# Binder design against the AraC effector-binding domain-containing protein from Jeotgalibacillus

Target sequence: MNVTIENATFHLIGLTGKSLFKDFGHEVPSLASRFLRRISEIPVHTGVEAGIYEPYNPNKVHGLFHVGILTEKKPSFVPDGLTMIEVSGRYAVGTGKMSSISEVHQQLNDWITSKGHIRSDKDYIIETYHPEPDGERVTIYLPLQLRN

Starting minibinder: MEEILELFKKLRELVEEFLDAMEERMEEAKNSEVKEFIEEKKEEFKEAFDDIVSRFEELPNVDDEEFEELYEEIKNLYNDIRLARRSIHYYFFQ

A model of the two together, with the target as the first chain:
Amino acid sequence: MNVTIENATFHLIGLTGKSLFKDFGHEVPSLASRFLRRISEIPVHTGVEAGIYEPYNPNKVHGLFHVGILTEKKPSFVPDGLTMIEVSGRYAVGTGKMSSISEVHQQLNDWITSKGHIRSDKDYIIETYHPEPDGERVTIYLPLQLRN
Amino acid sequence: MEEILELFKKLRELVEEFLDAMEERMEEAKNSEVKEFIEEKKEEFKEAFDDIVSRFEELPNVDDEEFEELYEEIKNLYNDIRLARRSIHYYFFQ
Repeated sequence: MNVTIENATFHLIGLTGKSLFKDFGHEVPSLASRFLRRISEIPVHTGVEAGIYEPYNPNKVHGLFHVGILTEKKPSFVPDGLTMIEVSGRYAVGTGKMSSISEVHQQLNDWITSKGHIRSDKDYIIETYHPEPDGERVTIYLPLQLRN
Repeated sequence: MEEILELFKKLRELVEEFLDAMEERMEEAKNSEVKEFIEEKKEEFKEAFDDIVSRFEELPNVDDEEFEELYEEIKNLYNDIRLARRSIHYYFFQ
């Protein structure tokens, strides 16, 4: 898997949730499903869905998460009951098939460590989901701790 | 008709892939809470898919309303599974 370091900015229209970290597996897809029922209210977007997640931190039991659709620019308005999130950072970036999402995470973490980088333990993790004729491809953005 | 056949084929492939992946995750799970969650999702999606299969087999003999309802249910289950797959990995890589 090729890994790159990128500075990136994301604009997402979607929904925000907060739950115990242990409940993300249930709560995140539930919120994403609610968002998808309203996607027709957003006429201009990239077609790329995303999840934006607080990383696990042993000093916290709850985390924020955002689910929605990416836009290329900051939107001029947001439908009632939806929200806009802008997130920027420096990331280690890897891509793979959705069937291999766990392997992409593992290889990214191994790569970060092997290159002497440090993962941020407070900045958002970003996953972007790209439709393909035979399934979905996922791109994972793991935030890096500033070294200097 | 061709659109619903194509969507059903995609759903079947996704269900098979999901169930296989969950068997692997079940073997890797370290605590009962994660195992229970995985088993719950496997049962939920398998039961929903089996219902769709039996109704899909009736397609030549259903009215337009039932056809549209089945099409929407196939699409909804497809989305539910792909969304669940996105999130389940967090139990293993938090």

Every structure and outcome here reflects a prediction model's reading of the interface, and none is a laboratory measurement.

## 1. K10E/L83M

This variant is expected to be a weaker binder than the starting design. Binder K10, in helix 1, only grazes target P133, and E10 finds no steady partner. In helix 3, M83 covers the same target residues as the leucine: P29, A32, S33 and L36. Nearby, the hydrogen bond to target Y53 passes from binder Y90 to H89, and binder S87 leaves target G25. The swaps come together, so neither can take the blame alone. The starting sequence remains the working design.

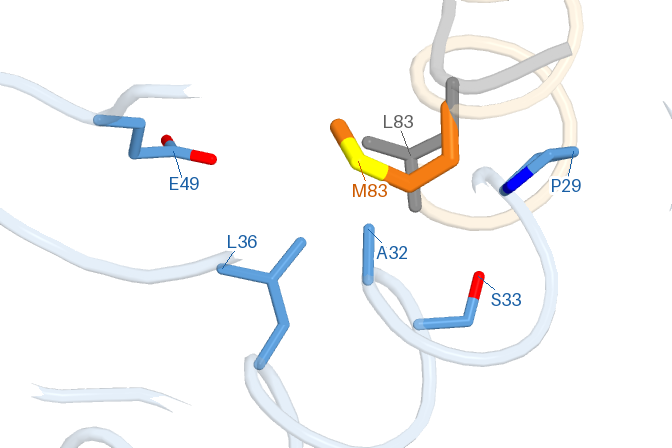
L83M beside target P29, A32, S33, L36 and E49, with the old side chain in gray, the new one in orange and target residues in blue. These views use one predicted model apiece and draw its polar contacts as dashes; some don't hold up in repeat predictions, and the text doesn't count them.

## 2. R82S

R82S is predicted to weaken binding. Binder R82 extends from helix 3 to form salt bridges with target E49 and E136. With serine there, the binder cannot be placed reliably, so its new contacts are unknown. Serine is probably too short to occupy the space beside these glutamates, and the swap is dropped.

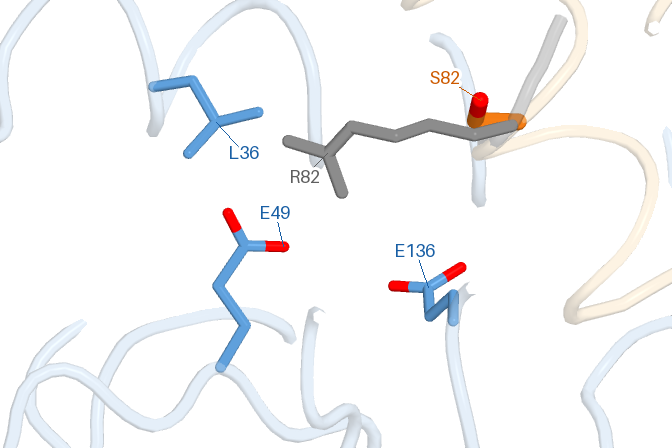
R82S with target L36, E49 and E136.

## 3. Y90V

Y90V is predicted to be harmless, with no clear gain. Binder Y90, in helix 3, lies against target Y53 and hydrogen bonds to both Y53 and E127. Valine gives up those bonds but touches target F24 and Y53, while binder S87 reaches target V28 and binder Y91 reaches F21 and K22. The added packing may offset the lost bonds, suggesting that the tyrosine hydroxyl is dispensable. The working design keeps Y90.

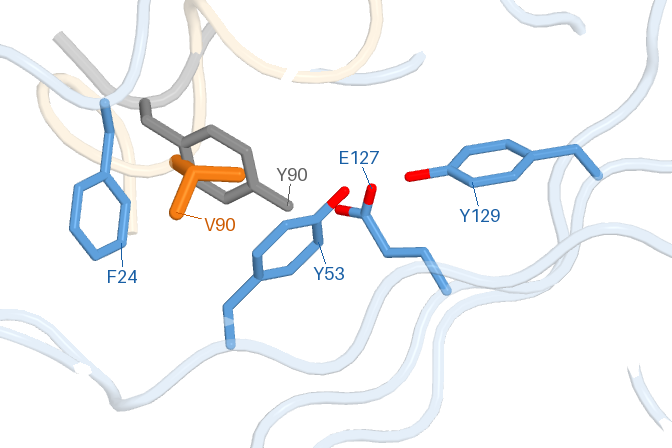
Y90V with target F24, Y53, E127 and Y129.

## 4. R82Y

Computed binding goes down sharply with R82Y. The arginine's salt bridges to target E49 and E136 are no longer possible, and the model finds no trustworthy placement for the binder. Tyrosine is large, but its rigid ring may fit poorly where a slender, flexible chain fits well. R82 stays.

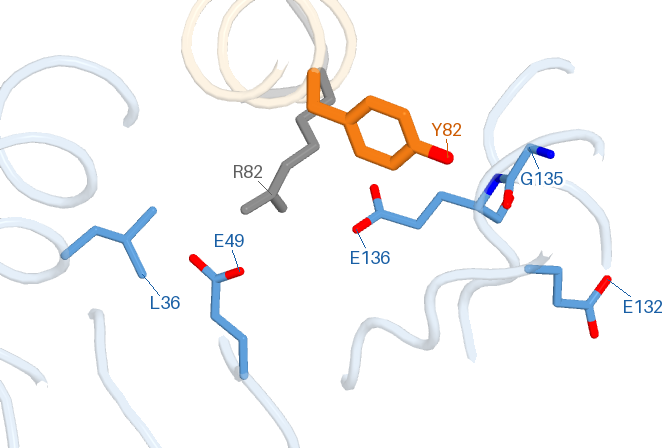
R82Y with target L36, E49, E132, G135 and E136.

## 5. R82V/R86S

The R82V/R86S variant is expected to be a much weaker binder. These binder arginines sit one turn apart on helix 3, and both pair with target E49 and E136. R86 also lies against target M98 and Y129. Two short, neutral side chains can replace neither the reach nor the charge, which plausibly explains why the binding geometry becomes uncertain. The share of each swap is unknown, and both are discarded.

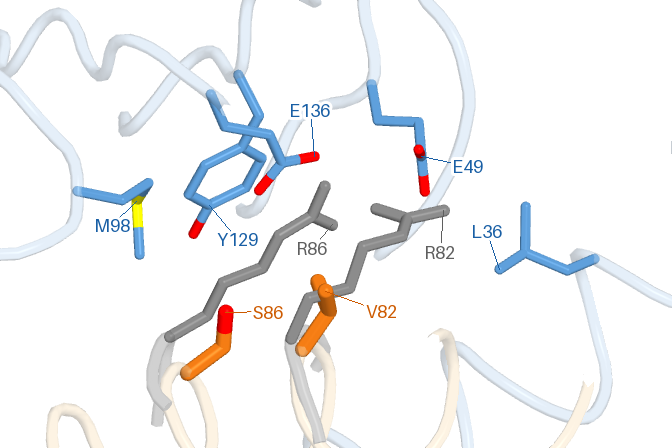
R82V/R86S laid onto the earlier design's pose, with target L36, E49, M98, Y129 and E136.

## 6. L83V

L83V is predicted to improve binding. Where binder L83 spreads over target P29, A32, S33 and L36, valine touches only P29 and A32. Other helix 3 residues take up the vacated surface and extend it: N79 meets target L36, D80 hydrogen bonds to target S33, and N76 reaches target R37.

The smaller side chain may let this stretch of helix settle closer to the target. That apparently outweighs the loss of binder S87's contact with target G25, H89's contact with H105 and Y90's hydrogen bond to Y53. L83V enters the working design.

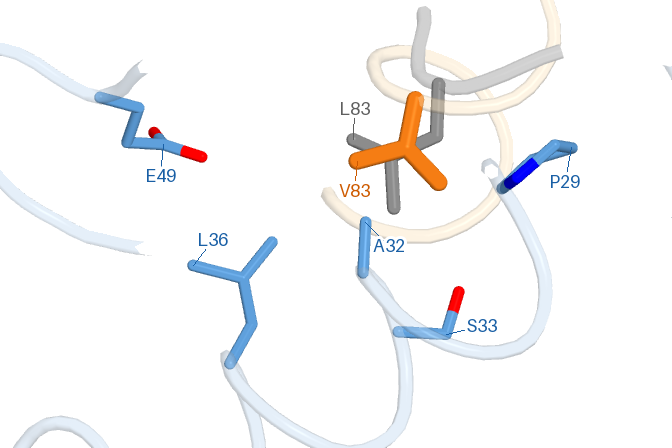
L83V with target P29, A32, S33, L36 and E49.

## 7. R82E

R82E is predicted to impair binding severely. The salt bridges from binder R82 to target E49 and E136 disappear, and the new carboxylate sits close to E136. Binder R86 also loses its packing against target E49. Repulsion between like charges is the probable cause, and the working design retains arginine.

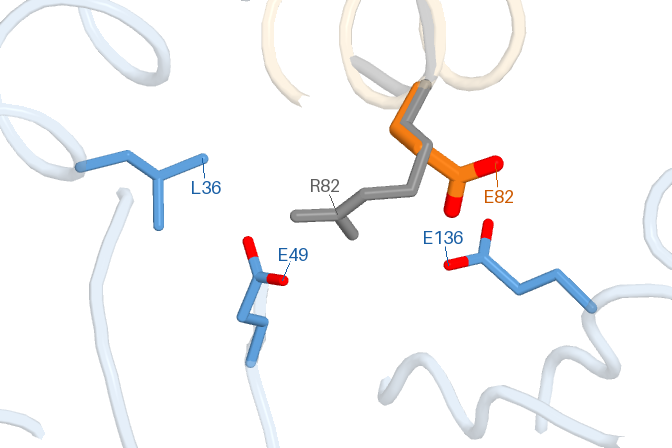
R82E with target L36, E49 and E136.

## 8. R86I

With R86I, computed binding falls a long way. Binder R86 does two jobs, resting against target M98 and Y129 while its charged tip pairs with E49 and E136. Isoleucine offers a hydrophobic surface but is shorter, branched and uncharged, and the variant has no dependable docked position. Hydrophobicity alone seems insufficient here, so R86 is kept.

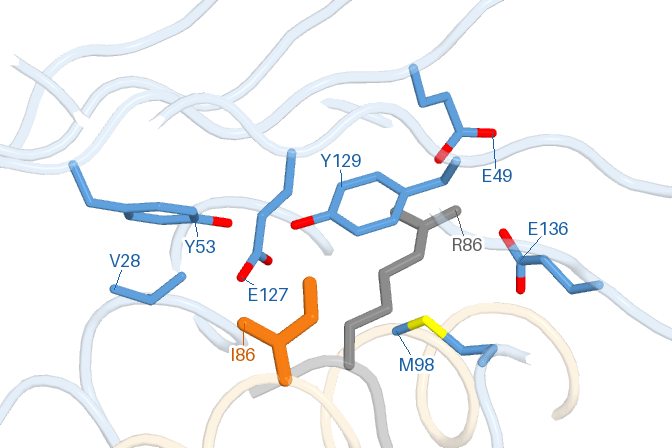
R86I with target V28, E49, Y53, M98, E127, Y129 and E136.

## 9. N76E

N76E is predicted to be harmful. Binder N76, in helix 3, rests against target R37. A glutamate might seem a natural partner for that arginine, yet E76 only brushes it and forms no salt bridge. Farther along the helix, binder H89 gains contacts with target S102 and H105, so the contacts do not fully explain the decline. The swap is set aside.

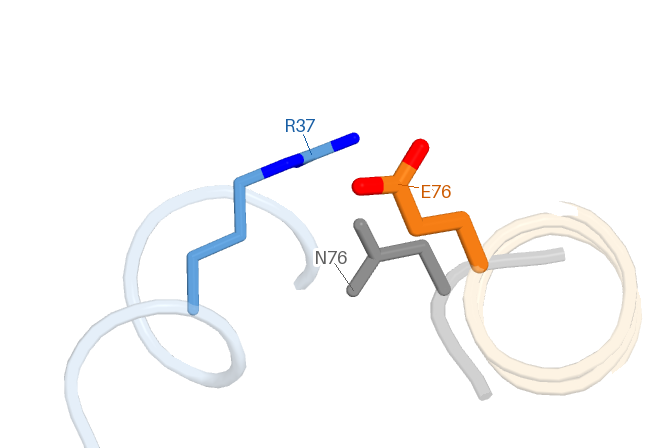
N76E with target R37.

## 10. E33G/S87E

Together, E33G and S87E are predicted to weaken binding. Glycine removes a helix 2 charge that lies near the like charge of target D23, although it also tends to destabilize helices. In helix 3, E87 keeps the serine's contact with target P29 and adds a hydrogen bond to target H26.

The binder shifts as a whole, gaining contacts around target M98 and S99. Meanwhile binder V83 leaves target A32, R86 loses its packing against E49, and H89 leaves I101. The rearrangement may cost more than it brings, but it cannot be assigned to one swap. Neither is kept.

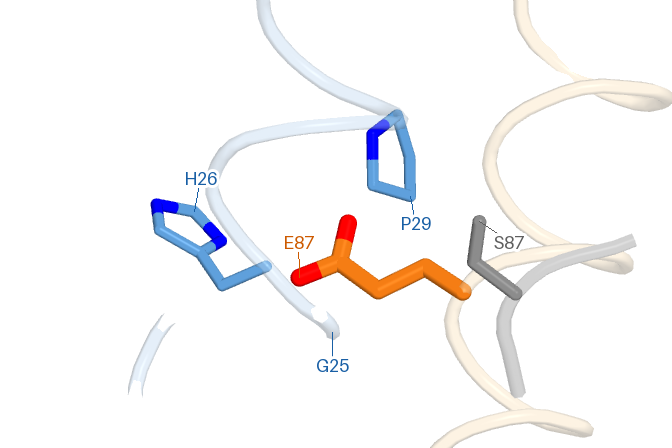
S87E with target G25, H26 and P29, with the old binder laid onto the new pose.

## 11. E17Y/D80H

This variant is expected to be a far weaker binder than the working design. Binder position 17, in helix 1, has no steady target contact as either glutamate or tyrosine. Binder D80 hydrogen bonds to target S33 and forms a salt bridge with target R37, whereas H80 merely lies against S33. Binder H89 also loses its hydrogen bond to target E127. Losing the aspartate's polar contacts is the more visible explanation, though E17Y may contribute. Both swaps are dropped.

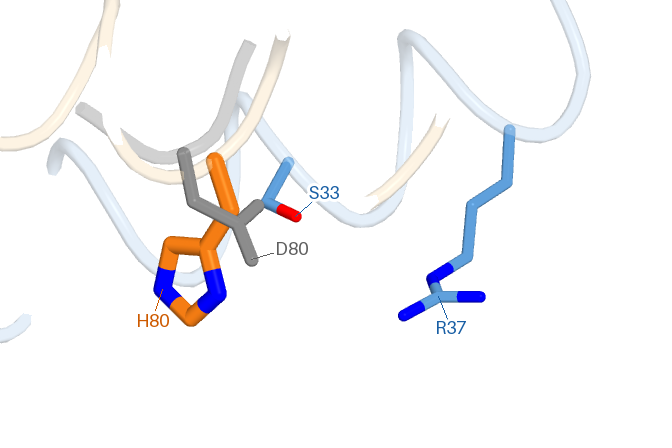
D80H with target S33 and R37.

## 12. V83M

Computed binding goes down steeply with V83M. Methionine touches the same target residues as valine, P29 and A32, and binder H89 even gains a contact with target H105, so the contacts alone do not account for the loss. Since valine also outperforms leucine, a reasonable inference is that this site prefers a compact side chain. V83 stays.

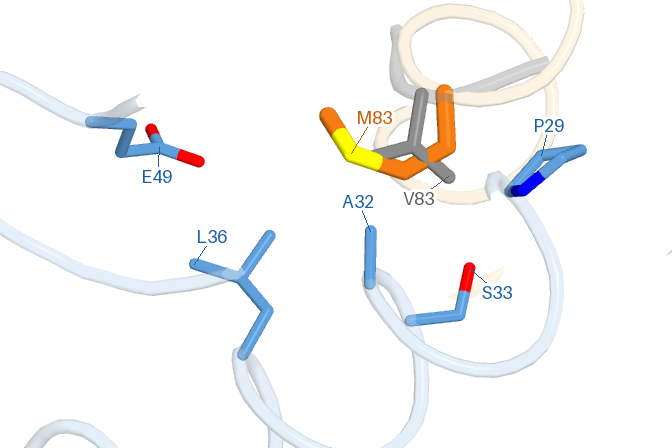
V83M with target P29, A32, S33, L36 and E49.

## 13. N79F/Y90F

N79F/Y90F leaves computed binding essentially unchanged. Binder F79 meets target L36, just as the asparagine does. In the working design, Y90 lies against target F24, G25 and Y53, and F90 keeps these contacts while adding V28. Binder R85 also gains a salt bridge with target E136. The swaps could each be neutral or could cancel one another, and the pair is not adopted.

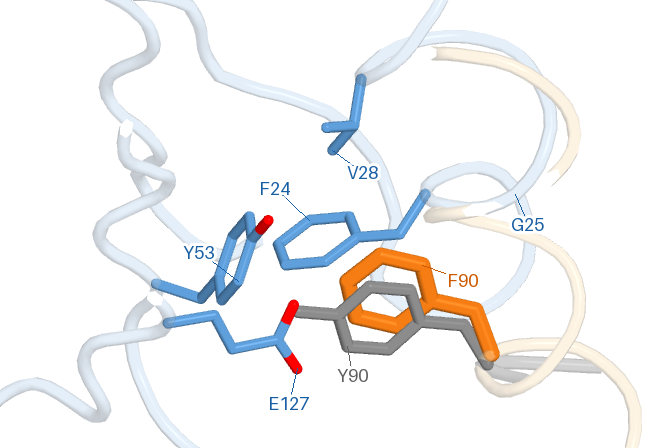
Y90F with target F24, G25, V28, Y53 and E127.

## 14. R86H/Y91R

R86H/Y91R is predicted to be very harmful. Histidine is shorter than binder R86 and mostly uncharged, making it a poor substitute beside target E49 and E136. Y91R replaces a ring that rests on target G25 with a flexible, charged chain. The resulting complex is too uncertain to show new contacts. The loss fits the other variants lacking R86, but the effect of Y91R cannot be separated, and neither swap is retained.

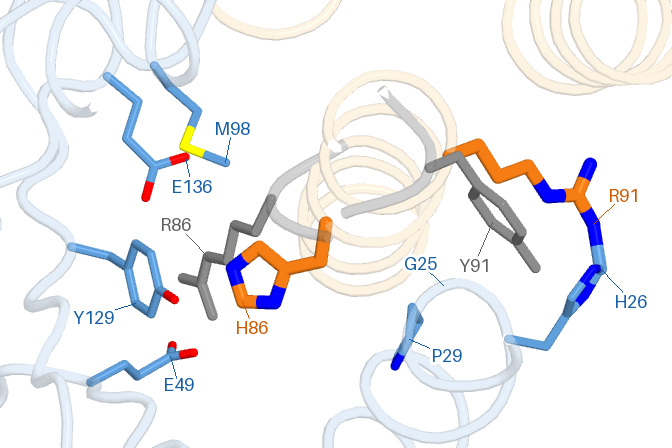
R86H/Y91R with target G25, H26, P29, E49, M98, Y129 and E136.

## 15. A84M/Y90F

A84M/Y90F is predicted to strengthen binding. Binder A84, in helix 3, hardly reaches target P29, whereas methionine lies against its ring. F90 again adds target V28 to the tyrosine's contacts with F24, G25 and Y53. Both swaps appear to cover more nonpolar surface. Y90F brings no net gain alongside N79F, which hints at a role for M84, but neither swap is tested alone. Both join the working design.

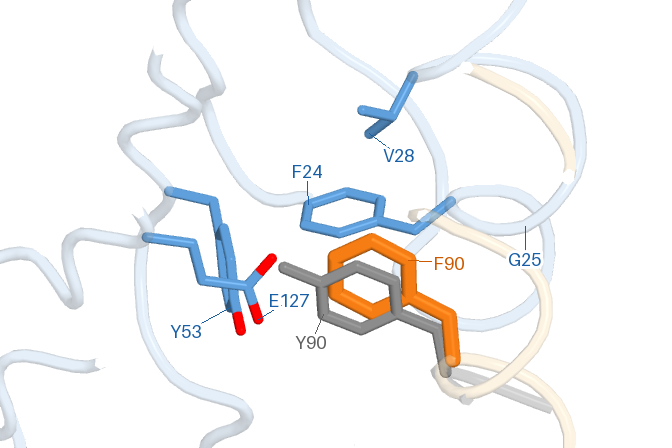
Y90F with target F24, G25, V28, Y53 and E127.

## 16. R82M

R82M is predicted to be harmless, with binding about level with the working design. Methionine gives up the salt bridges to target E49 and E136 and only skims those residues and L36. Binder F90 slips off target G25, while binder R85 forms a salt bridge with E136, perhaps compensating for the missing charge.

Unlike serine, tyrosine or glutamate, methionine is long, flexible and uncharged. Shape may therefore matter as well as charge, although those swaps were made in earlier designs. With nothing gained, R82 stays.

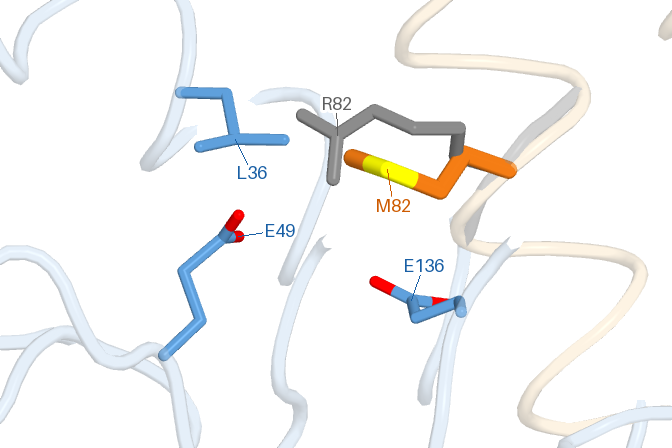
R82M with target L36, E49 and E136.

## 17. H89R

The H89R variant is expected to be a stronger binder. Binder H89, near the end of helix 3, touches target I101 and hydrogen bonds to E127. Arginine keeps I101, adds target H105 and turns the E127 interaction into a salt bridge. Its length and charge probably suit a site with nonpolar surface beside a carboxylate. Elsewhere, binder R85 pairs with target E136, and binder Q94 hydrogen bonds to the backbone of target F21 and touches Y56. The swap is carried forward.

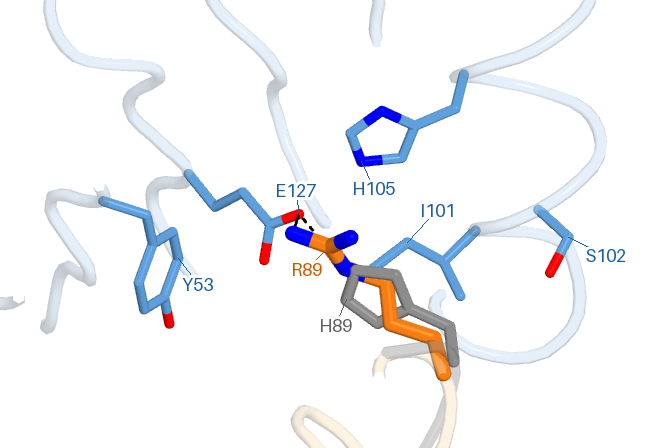
H89R with target Y53, I101, S102, H105 and E127.

## The resulting design

The best design overall carries L83V/A84M/H89R/Y90F. It is expected to be a much stronger binder than the starting design, and its interface is predicted with confidence.

Final sequence: MEEILELFKKLRELVEEFLDAMEERMEEAKNSEVKEFIEEKKEEFKEAFDDIVSRFEELPNVDDEEFEELYEEIKNLYNDIRVMRRSIRFYFFQ

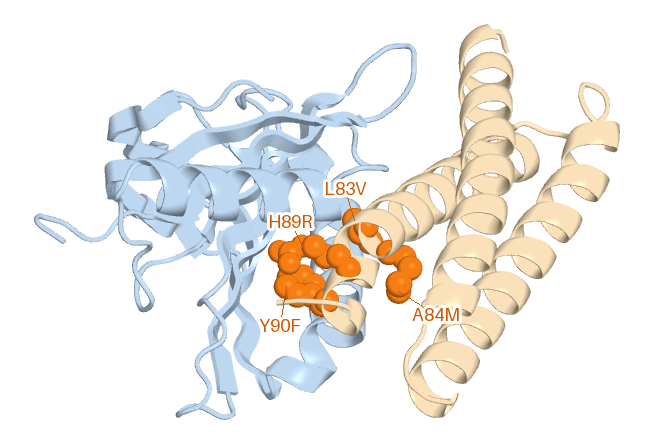
The whole final complex, with the target in pale blue, the binder in pale orange and the side chains that differ from the start as orange spheres.

## What this target wants

The predictions favor an interface carried by binder helix 3, with arginines facing the target's glutamates E49, E127 and E136. R86 looks hardest to replace, since every variant lacking it loses much of its computed binding. Position 89 favors arginine over histidine, and R85 can add a salt bridge. Position 82 accepts arginine or, in the one design tested, methionine, while serine, tyrosine and glutamate are disfavored.

Against the target helix bearing P29 and A32, the predictions favor a compact valine at binder position 83 over leucine or methionine. M84 and F90 are favored as a pair, covering target P29 and the patch formed by F24, V28 and Y53. Position 90 appears to need nonpolar contact more than a hydroxyl.

Binder D80 is worth preserving opposite target S33 and R37, although the evidence comes from a double swap. Glutamate is best avoided at position 76, and it is suspect at 87, where its new hydrogen bond comes with a shifted binder and weaker predicted binding.